Scientist: The target is bacterial large ribosomal subunit protein uL29: MKFKELKSKPEAELNKVLNELRDKLRELRFKVTSKQLKNLRDVRETKKTIARILTLLKQKTQELKIRNNSANDQK

The starting antibody Fv, with its heavy chain (HC) and light chain (LC) each numbered sequentially, is: VH: QVQLQESGPGLVAPSQSLSITCTVSGFSFDFYQFNWVRQPPGKGLEWLGMIKISGRTNYNSALKSRLSISKDNSKSQVFLKMNSLHTDDTARYYCARSFGSGMTYWGQGTTVTVSS VL: DIVLTQSPASLSASVGETVTITCRASGNARNSLAWYQQKQGKSPQLLVYYASRLADGVPSRFSGSGSGTQYSLKINSLQPDDFGSYYCQHSDDTSTFGGGTKLEIK

In silico complex, binder last:
Amino acid sequence: MKFKELKSKPEAELNKVLNELRDKLRELRFKVTSKQLKNLRDVRETKKTIARILTLLKQKTQELKIRNNSANDQK
Amino acid sequence: QVQLQESGPGLVAPSQSLSITCTVSGFSFDFYQFNWVRQPPGKGLEWLGMIKISGRTNYNSALKSRLSISKDNSKSQVFLKMNSLHTDDTARYYCARSFGSGMTYWGQGTTVTVSS
Amino acid sequence: DIVLTQSPASLSASVGETVTITCRASGNARNSLAWYQQKQGKSPQLLVYYASRLADGVPSRFSGSGSGTQYSLKINSLQPDDFGSYYCQHSDDTSTFGGGTKLEIK
């Protein structure tokens, strides 16, 4: 998933996707009997995407603390 | 580029089941939600259901008992199954990719006619 | 279950006019509302998401607004290519579409 696409999303939508990615990570770990390289790469990419979302959410929280922005700029 | 393409049976008899495959080309299939939407001839859009990033599904409550959505991440494919078809199920069936609000990429759709 | 009531059902307008299409939700949609354009014989295309954000490549003469239960799509300076059908859509765990608005050339 492109960083630009994540960055453009409002906080509420990033939180929904974060929850889905955490569920995905749980499902990937439950499927341990499949030791394909794709499963390992999927775990890494899922963790990386979660980290990017958490960073973006932290940035949006700090922008809200400083803000006098319009509703569109608050994101 | 991201492309979605639906493949279905065309003509199906009433009381039978419908199976449609959406094949996705591009990257990052695993990080998006996929939706099924249908449109009867000359009518509006009707959401059927979605499969989440995790593989969990949500369905239109009026159709839930007849619908099953699944996916195969290794093949980049999404599947729709609908049981107990009626002539009212005649429509163009679309798959669409979403992330949060808004379905950003749509297939061209496949027409399914339910007729004896 | 949120029901969307879209109005008007059809609308005639001339090139260069400004039109507004409305979408009312039966409950708070929390800005999780999108707008689509569908030209005859084509797949829908996303115009607006999250109530007011333009999708990539959409001309700025399109704008979305609203909150809570009332949302609008505004099209400034209609072009010949803008005629077709328009749908609003709410998404949460489930999704629903409005009934559509057919925009015809006058």

Colleague: Every structure and outcome here comes from comparing computed models of the complex, not from measurement.

Scientist: What does HC D30->T / LC T94->I do?

Colleague: This variant is predicted to bind better and becomes the template. HC D30 sits near the like charge of target D42. Threonine keeps the backbone hydrogen bond to target K24 and adds hydrogen bonds to K24 and D42. LC 94 has no stable contact either way. Relief of repulsion is a plausible reason, though neither mutation is tested alone.

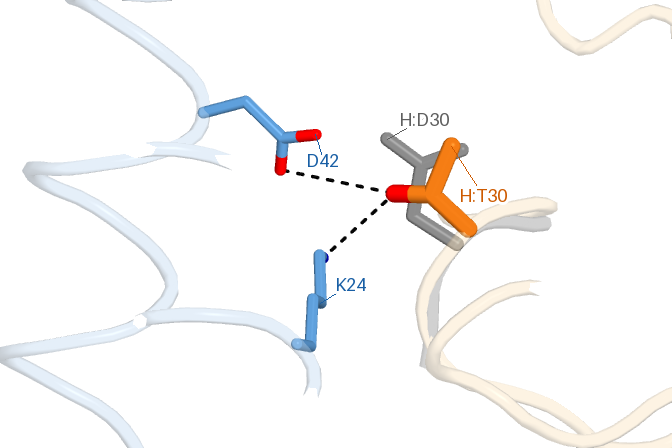
HC D30->T, with the old side chain in gray, the new one in orange, and target K24 and D42 in blue. Each close-up shows one of several predicted models, with close polar atoms joined by dashes; the text goes by what most predictions agree on, which may be fewer bonds.

Scientist: And HC Q33->Y on that template?

Colleague: It is predicted to bind far worse. Tyrosine still rests against target E20 but loses glutamine's hydrogen bond to it. HC S54 picks up bonds to E20, while HC T30 loses its bonds to target K24 and D42, suggesting that the ring shifts the loop.

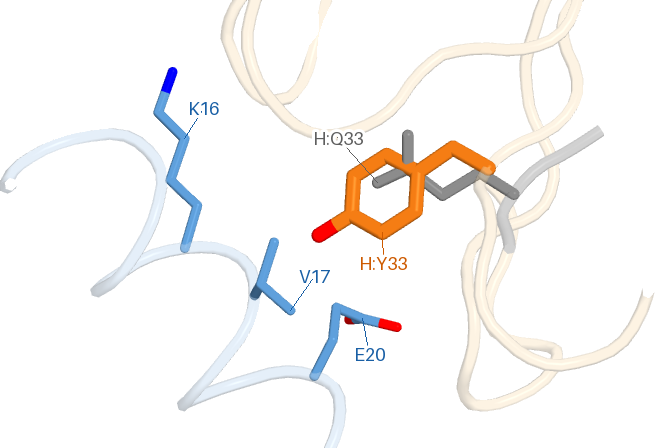
HC Q33->Y beside target K16, V17 and E20.

Scientist: What about HC Q33->F / HC G100->R?

Colleague: Predicted binding is far worse, and the antibody cannot be placed reliably. Phenylalanine cannot reproduce glutamine's bond to target E20, and arginine may crowd the spot where glycine grazes target E13 and V17. Either could be responsible.

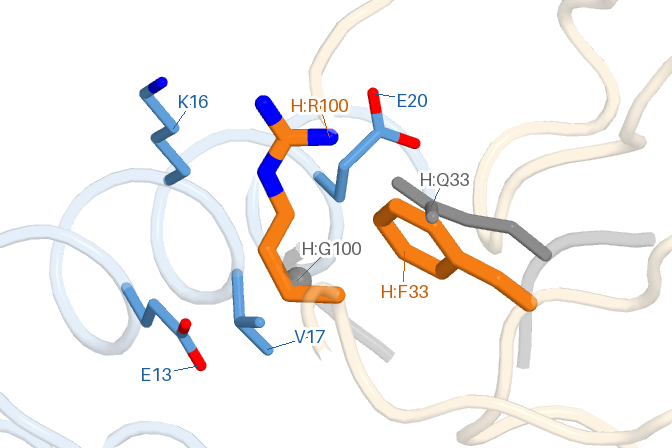
HC Q33->F / HC G100->R with target E13, K16, V17 and E20.

Scientist: How does HC F99->W fare?

Colleague: It is predicted to bind better and is carried forward. In this CDR-H3 position, phenylalanine lies against target E5, L6, K9 and V17. Tryptophan keeps L6, K9 and V17 and reaches target M1, L14 and I53. Fuller coverage of this hydrophobic patch apparently outweighs the lost hydrogen bonds, from its own backbone to target K9, from HC T30 to target D42 and from HC Y32 to target E5.

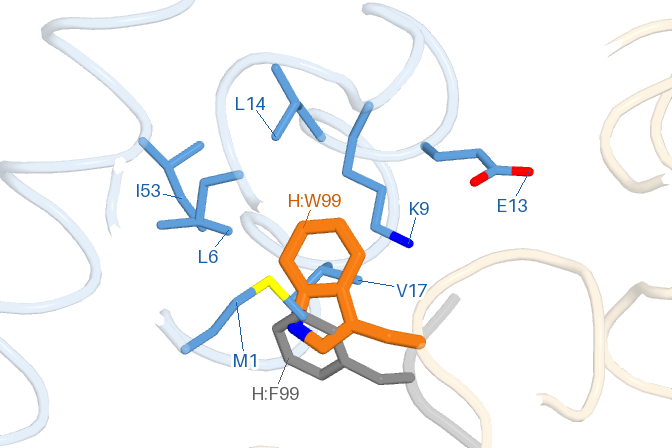
HC F99->W among target M1, L6, K9, L14, V17 and I53.

Scientist: What happens with HC Y32->E / LC Y50->K?

Colleague: The pair is predicted to bind far worse, with no dependable bound structure. In the template, HC Y32 covers target M1, and LC Y50 lies along target P10, A12 and E13. Trading both rings for charged side chains probably sacrifices that packing.

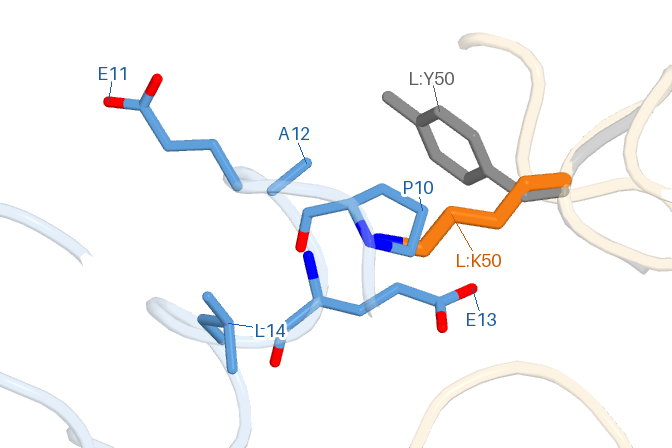
LC Y50->K laid onto the earlier design's pose, near target P10, A12 and E13.

Scientist: And HC S54->D?

Colleague: It is predicted to bind far worse, and its placement is uncertain. The serine, in CDR-H2, fits against target D23 and K24. Aspartate would bring extra bulk and a negative charge close to target D23 and E20, which may explain the result.

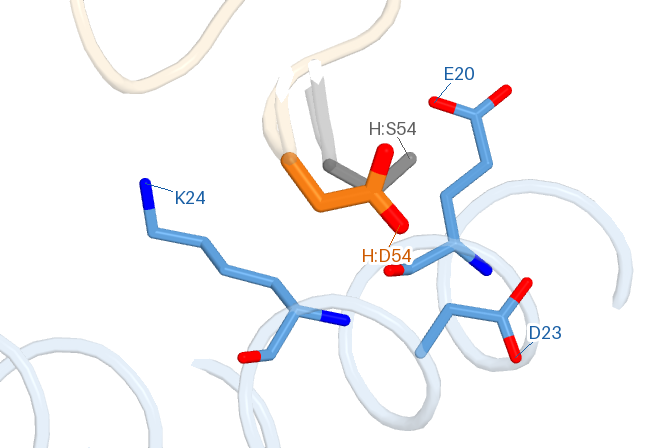
HC S54->D laid onto the earlier design's pose, beside target E20, D23 and K24.

Scientist: What does HC T30->W give?

Colleague: Worse predicted binding, so threonine stays. In this template it only brushes target K24. Tryptophan packs against target K24 and E45, but HC W99 loses contact with target I53. The added bulk may unseat the antibody from the hydrophobic patch.

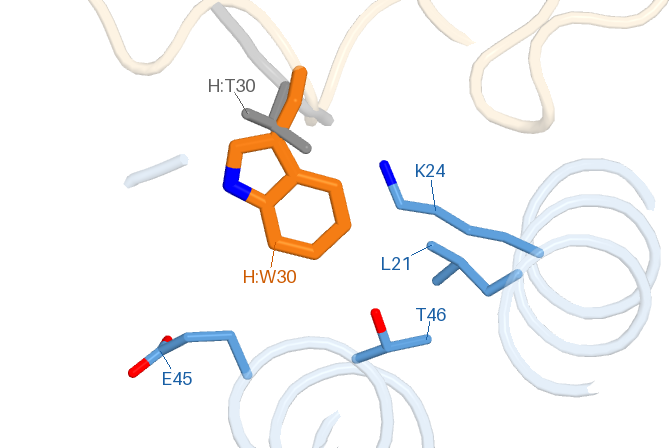
HC T30->W with target L21, K24, E45 and T46.

Scientist: How about HC I53->S?

Colleague: The variant is predicted to bind far worse and yields no trustworthy arrangement. Isoleucine packs against target E20 and hydrogen-bonds to it through the backbone. Serine could in principle keep that bond, so the branched nonpolar side chain seems to matter, perhaps by holding the loop in position.

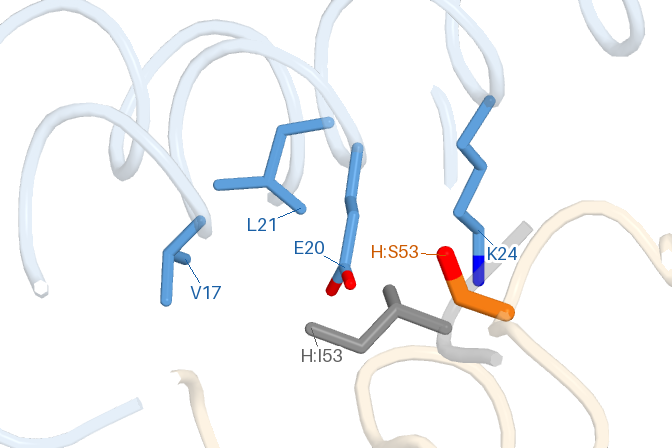
HC I53->S near target V17, E20, L21 and K24.

Scientist: And HC K52->R / HC G100->F?

Colleague: That variant is predicted to bind worse. Arginine adds a salt bridge to target E20 where lysine only packs, and phenylalanine meets target E13 and K16 where glycine makes little contact. HC S54 and R56 gain polar contacts too. However, HC Q33 and the HC I53 backbone lose their hydrogen bonds to E20, and the new contacts apparently do not compensate.

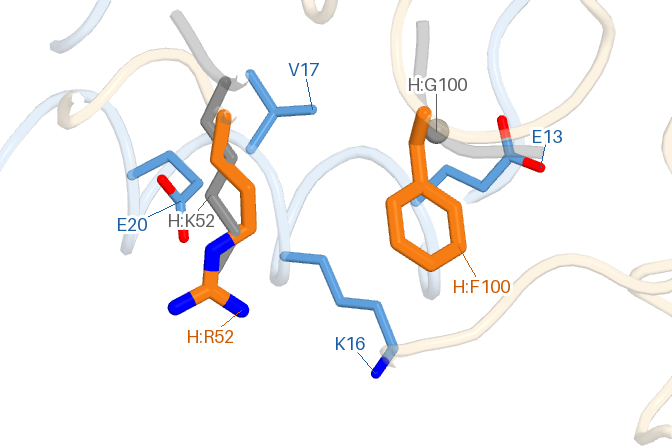
HC K52->R / HC G100->F with target E13, K16, V17 and E20.

Scientist: What comes of HC T104->D / LC R53->K?

Colleague: Predicted binding is about the same, so the template stands. Neither residue at HC 104 engages the target steadily. Lysine at LC 53 keeps arginine's packing against target P10 but lacks its hydrogen bond to the target S8 backbone. HC I53 also gains contact with target K24.

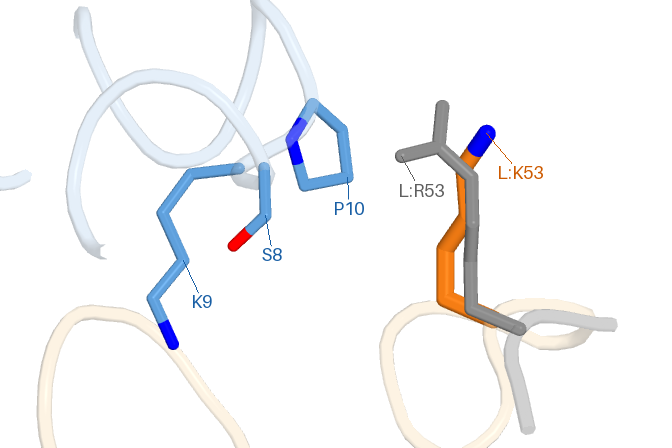
LC R53->K beside target S8, K9 and P10.

Scientist: What about HC Y32->D?

Colleague: It is predicted to bind far worse. Tyrosine rests on target M1, whereas aspartate finds no lasting partner. HC Q33 and I53 also lose their hydrogen bonds to target E20, which pairs with HC K52 and S54 instead. The ring may therefore help position the neighbouring loops as well as touch the target.

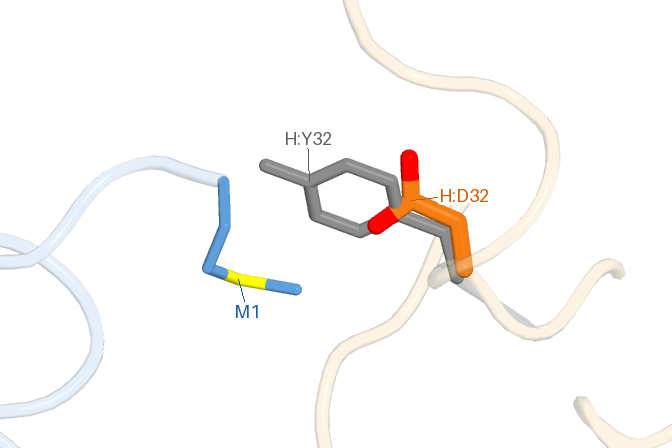
HC Y32->D next to target M1.

Scientist: And HC F31->D / HC W99->E?

Colleague: Binding is predicted to be far worse. HC F31 packs against target L21, E45, T46 and T49, and aspartate exchanges these for contacts with target M1 and a salt bridge to target K24. Glutamate at HC 99 makes a backbone hydrogen bond to target K9, but gives up the hydrophobic patch and sits near the negative target E5. The bonds from HC Q33 and I53 to target E20 go too. Polar contacts seem a poor substitute for these rings.

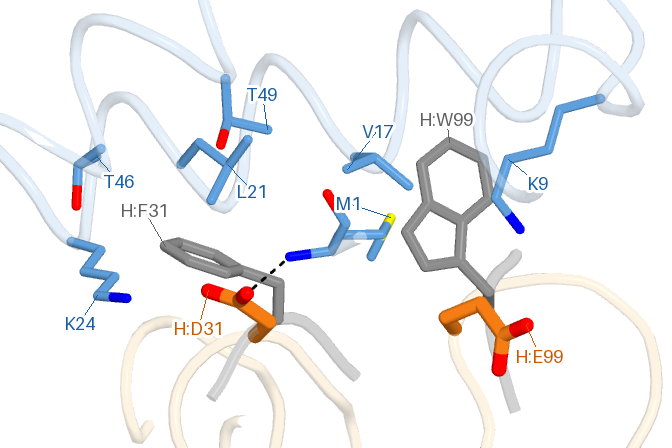
HC F31->D / HC W99->E with target M1, K9, V17, L21, K24, T46 and T49.

Scientist: What does LC R53->K do by itself?

Colleague: It leaves predicted binding essentially unchanged and is not kept. The hydrogen bond to the target S8 backbone again disappears while packing against target P10 remains, so that bond looks dispensable.

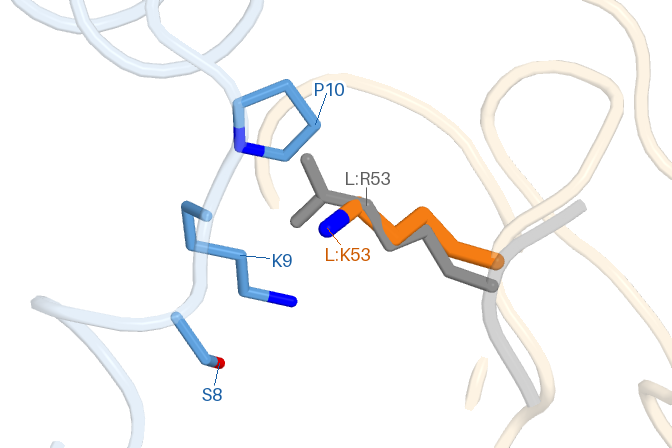
LC R53->K with target S8, K9 and P10.

Scientist: And LC S32->T?

Colleague: It is predicted to bind about as well as the template, which stays. Serine at this CDR-L1 position has no consistent contact, and threonine only skims target E13, probably too lightly to matter.

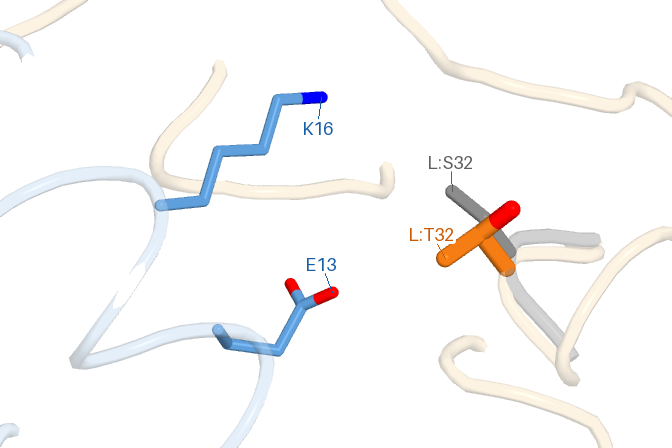
LC S32->T near target E13 and K16.

Scientist: How does LC Y49->P / LC D92->K fare?

Colleague: It is predicted to bind far worse. The framework residue LC Y49 lightly touches target S8, P10 and E13, and LC D92 just reaches target K16. Neither replacement holds a contact, and HC Q33 loses its bond to target E20. Such small changes hardly explain so large a drop, though proline might distort the backbone.

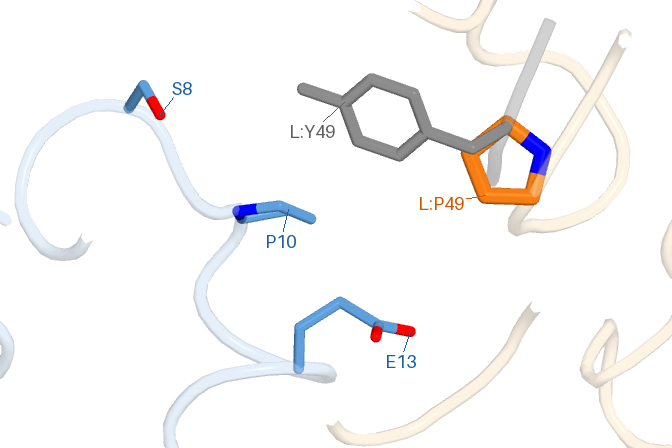
LC Y49->P beside target S8, P10 and E13.

Scientist: What about HC Y32->R / LC R53->T?

Colleague: This one is predicted to bind worse. Arginine still lies against target M1, and threonine against target P10, though without the bond to target S8. Gains elsewhere, including a salt bridge from HC R56 to target D23, do not rescue it. Since the S8 bond looks dispensable, the contacts leave the cause unclear.

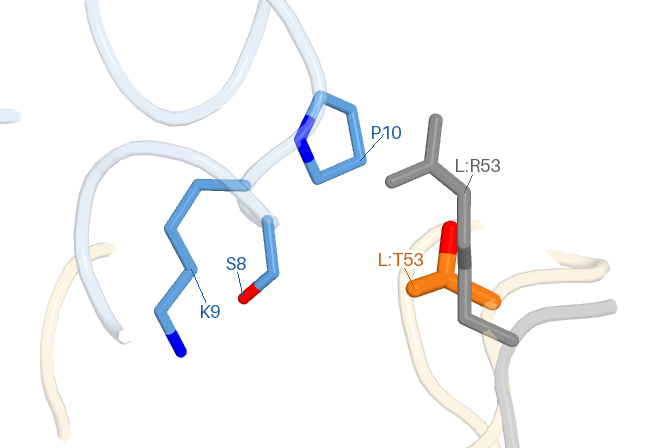
LC R53->T with target S8, K9 and P10.

Scientist: And HC S54->G / HC T104->D?

Colleague: The variant is predicted to bind better, and both mutations enter the template. Serine presses against target D23 and K24, whereas glycine only grazes target E20, D23, K24 and E27. HC R56 now forms a salt bridge to D23, HC I53 packs against K24, and HC T30 regains its bond to target D42. HC 104 still has no steady contact. Removing a side chain may let CDR-H2 settle against the helix, which would fit the poor result with aspartate at HC 54, but glycine is not tested alone.

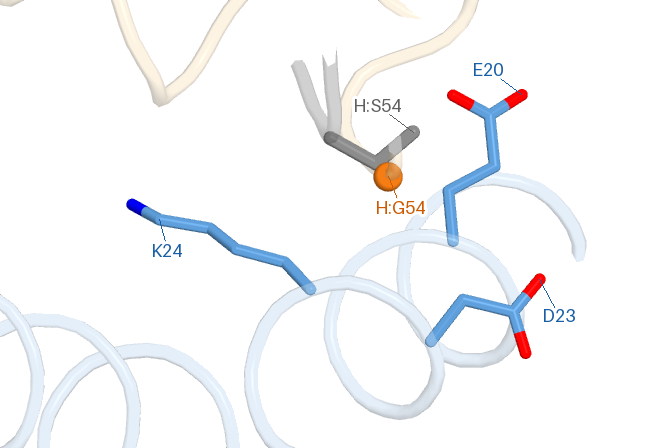
HC S54->G beside target E20, D23 and K24.

Scientist: What does HC R56->H / LC Y49->K do?

Colleague: It is predicted to bind far worse. Histidine avoids arginine's close approach to the positive target R26 but loses the salt bridge to target D23. Lysine replaces tyrosine's light contacts with a positive charge near target K9. HC T30 also loses its bond to target D42, although HC Y32 gains one to target E5. Both the lost bridge and the new repulsion could contribute.

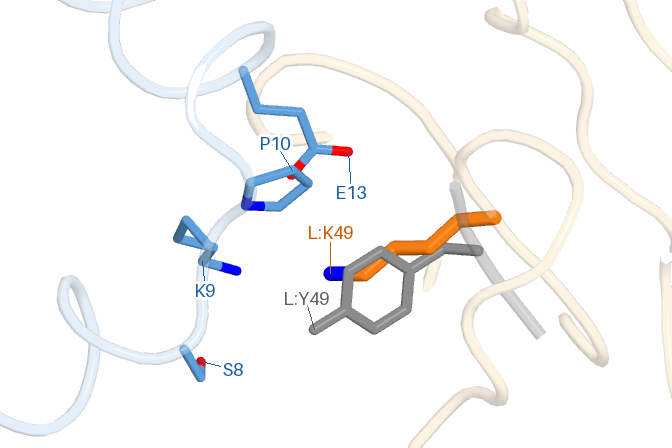
LC Y49->K near target S8, K9, P10 and E13.

Scientist: Which design is best overall?

Colleague: The one carrying HC D30->T / HC S54->G / HC F99->W / HC T104->D / LC T94->I. It is predicted to bind far better than the start, with a confidently modelled interface. Its sequence is: VH: QVQLQESGPGLVAPSQSLSITCTVSGFSFTFYQFNWVRQPPGKGLEWLGMIKIGGRTNYNSALKSRLSISKDNSKSQVFLKMNSLHTDDTARYYCARSWGSGMDYWGQGTTVTVSS VL: DIVLTQSPASLSASVGETVTITCRASGNARNSLAWYQQKQGKSPQLLVYYASRLADGVPSRFSGSGSGTQYSLKINSLQPDDFGSYYCQHSDDISTFGGGTKLEIK

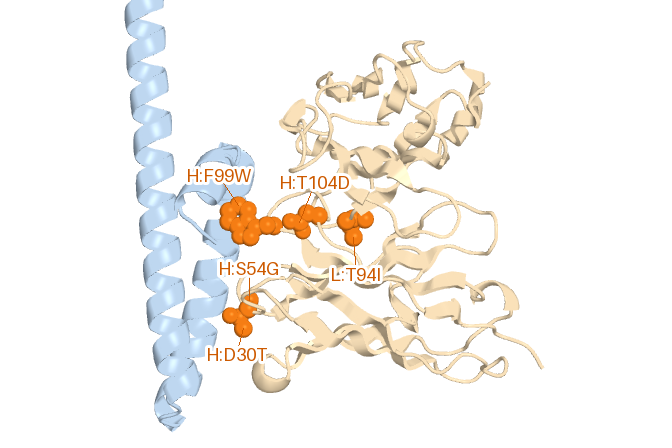
The whole final complex, with the target pale blue, the binder pale orange and the side chains that differ from the start as orange spheres.

Scientist: So what does this target want from a binder?

Colleague: The predictions favor aromatic rings on its nonpolar surfaces, most clearly tryptophan at HC 99 against target M1, L6, L14, V17 and I53. HC Y32 also covers target M1. HC F31 lies on target L21, T46 and T49, and LC Y50 on target P10, A12 and E13, though these two are only changed in paired mutations.

Around target E20, they favor hydrogen bonds from HC Q33 and the HC I53 backbone, with isoleucine's bulk retained. The best design also has a small, neutral hydrogen-bonding residue at HC 30 for target K24 and D42, glycine at HC 54, arginine at HC 56 for target D23, and serine at HC 101 bonding to target E13. LC 53 accepts arginine or lysine.

They disfavor acidic residues at HC 32 and 54, large rings at HC 30 and 33, and serine at HC 53. Paired mutations also caution against putting charges in place of the interface aromatics or replacing LC Y49. New contacts tend not to improve predicted binding when they displace the existing hydrogen bonds to target E20.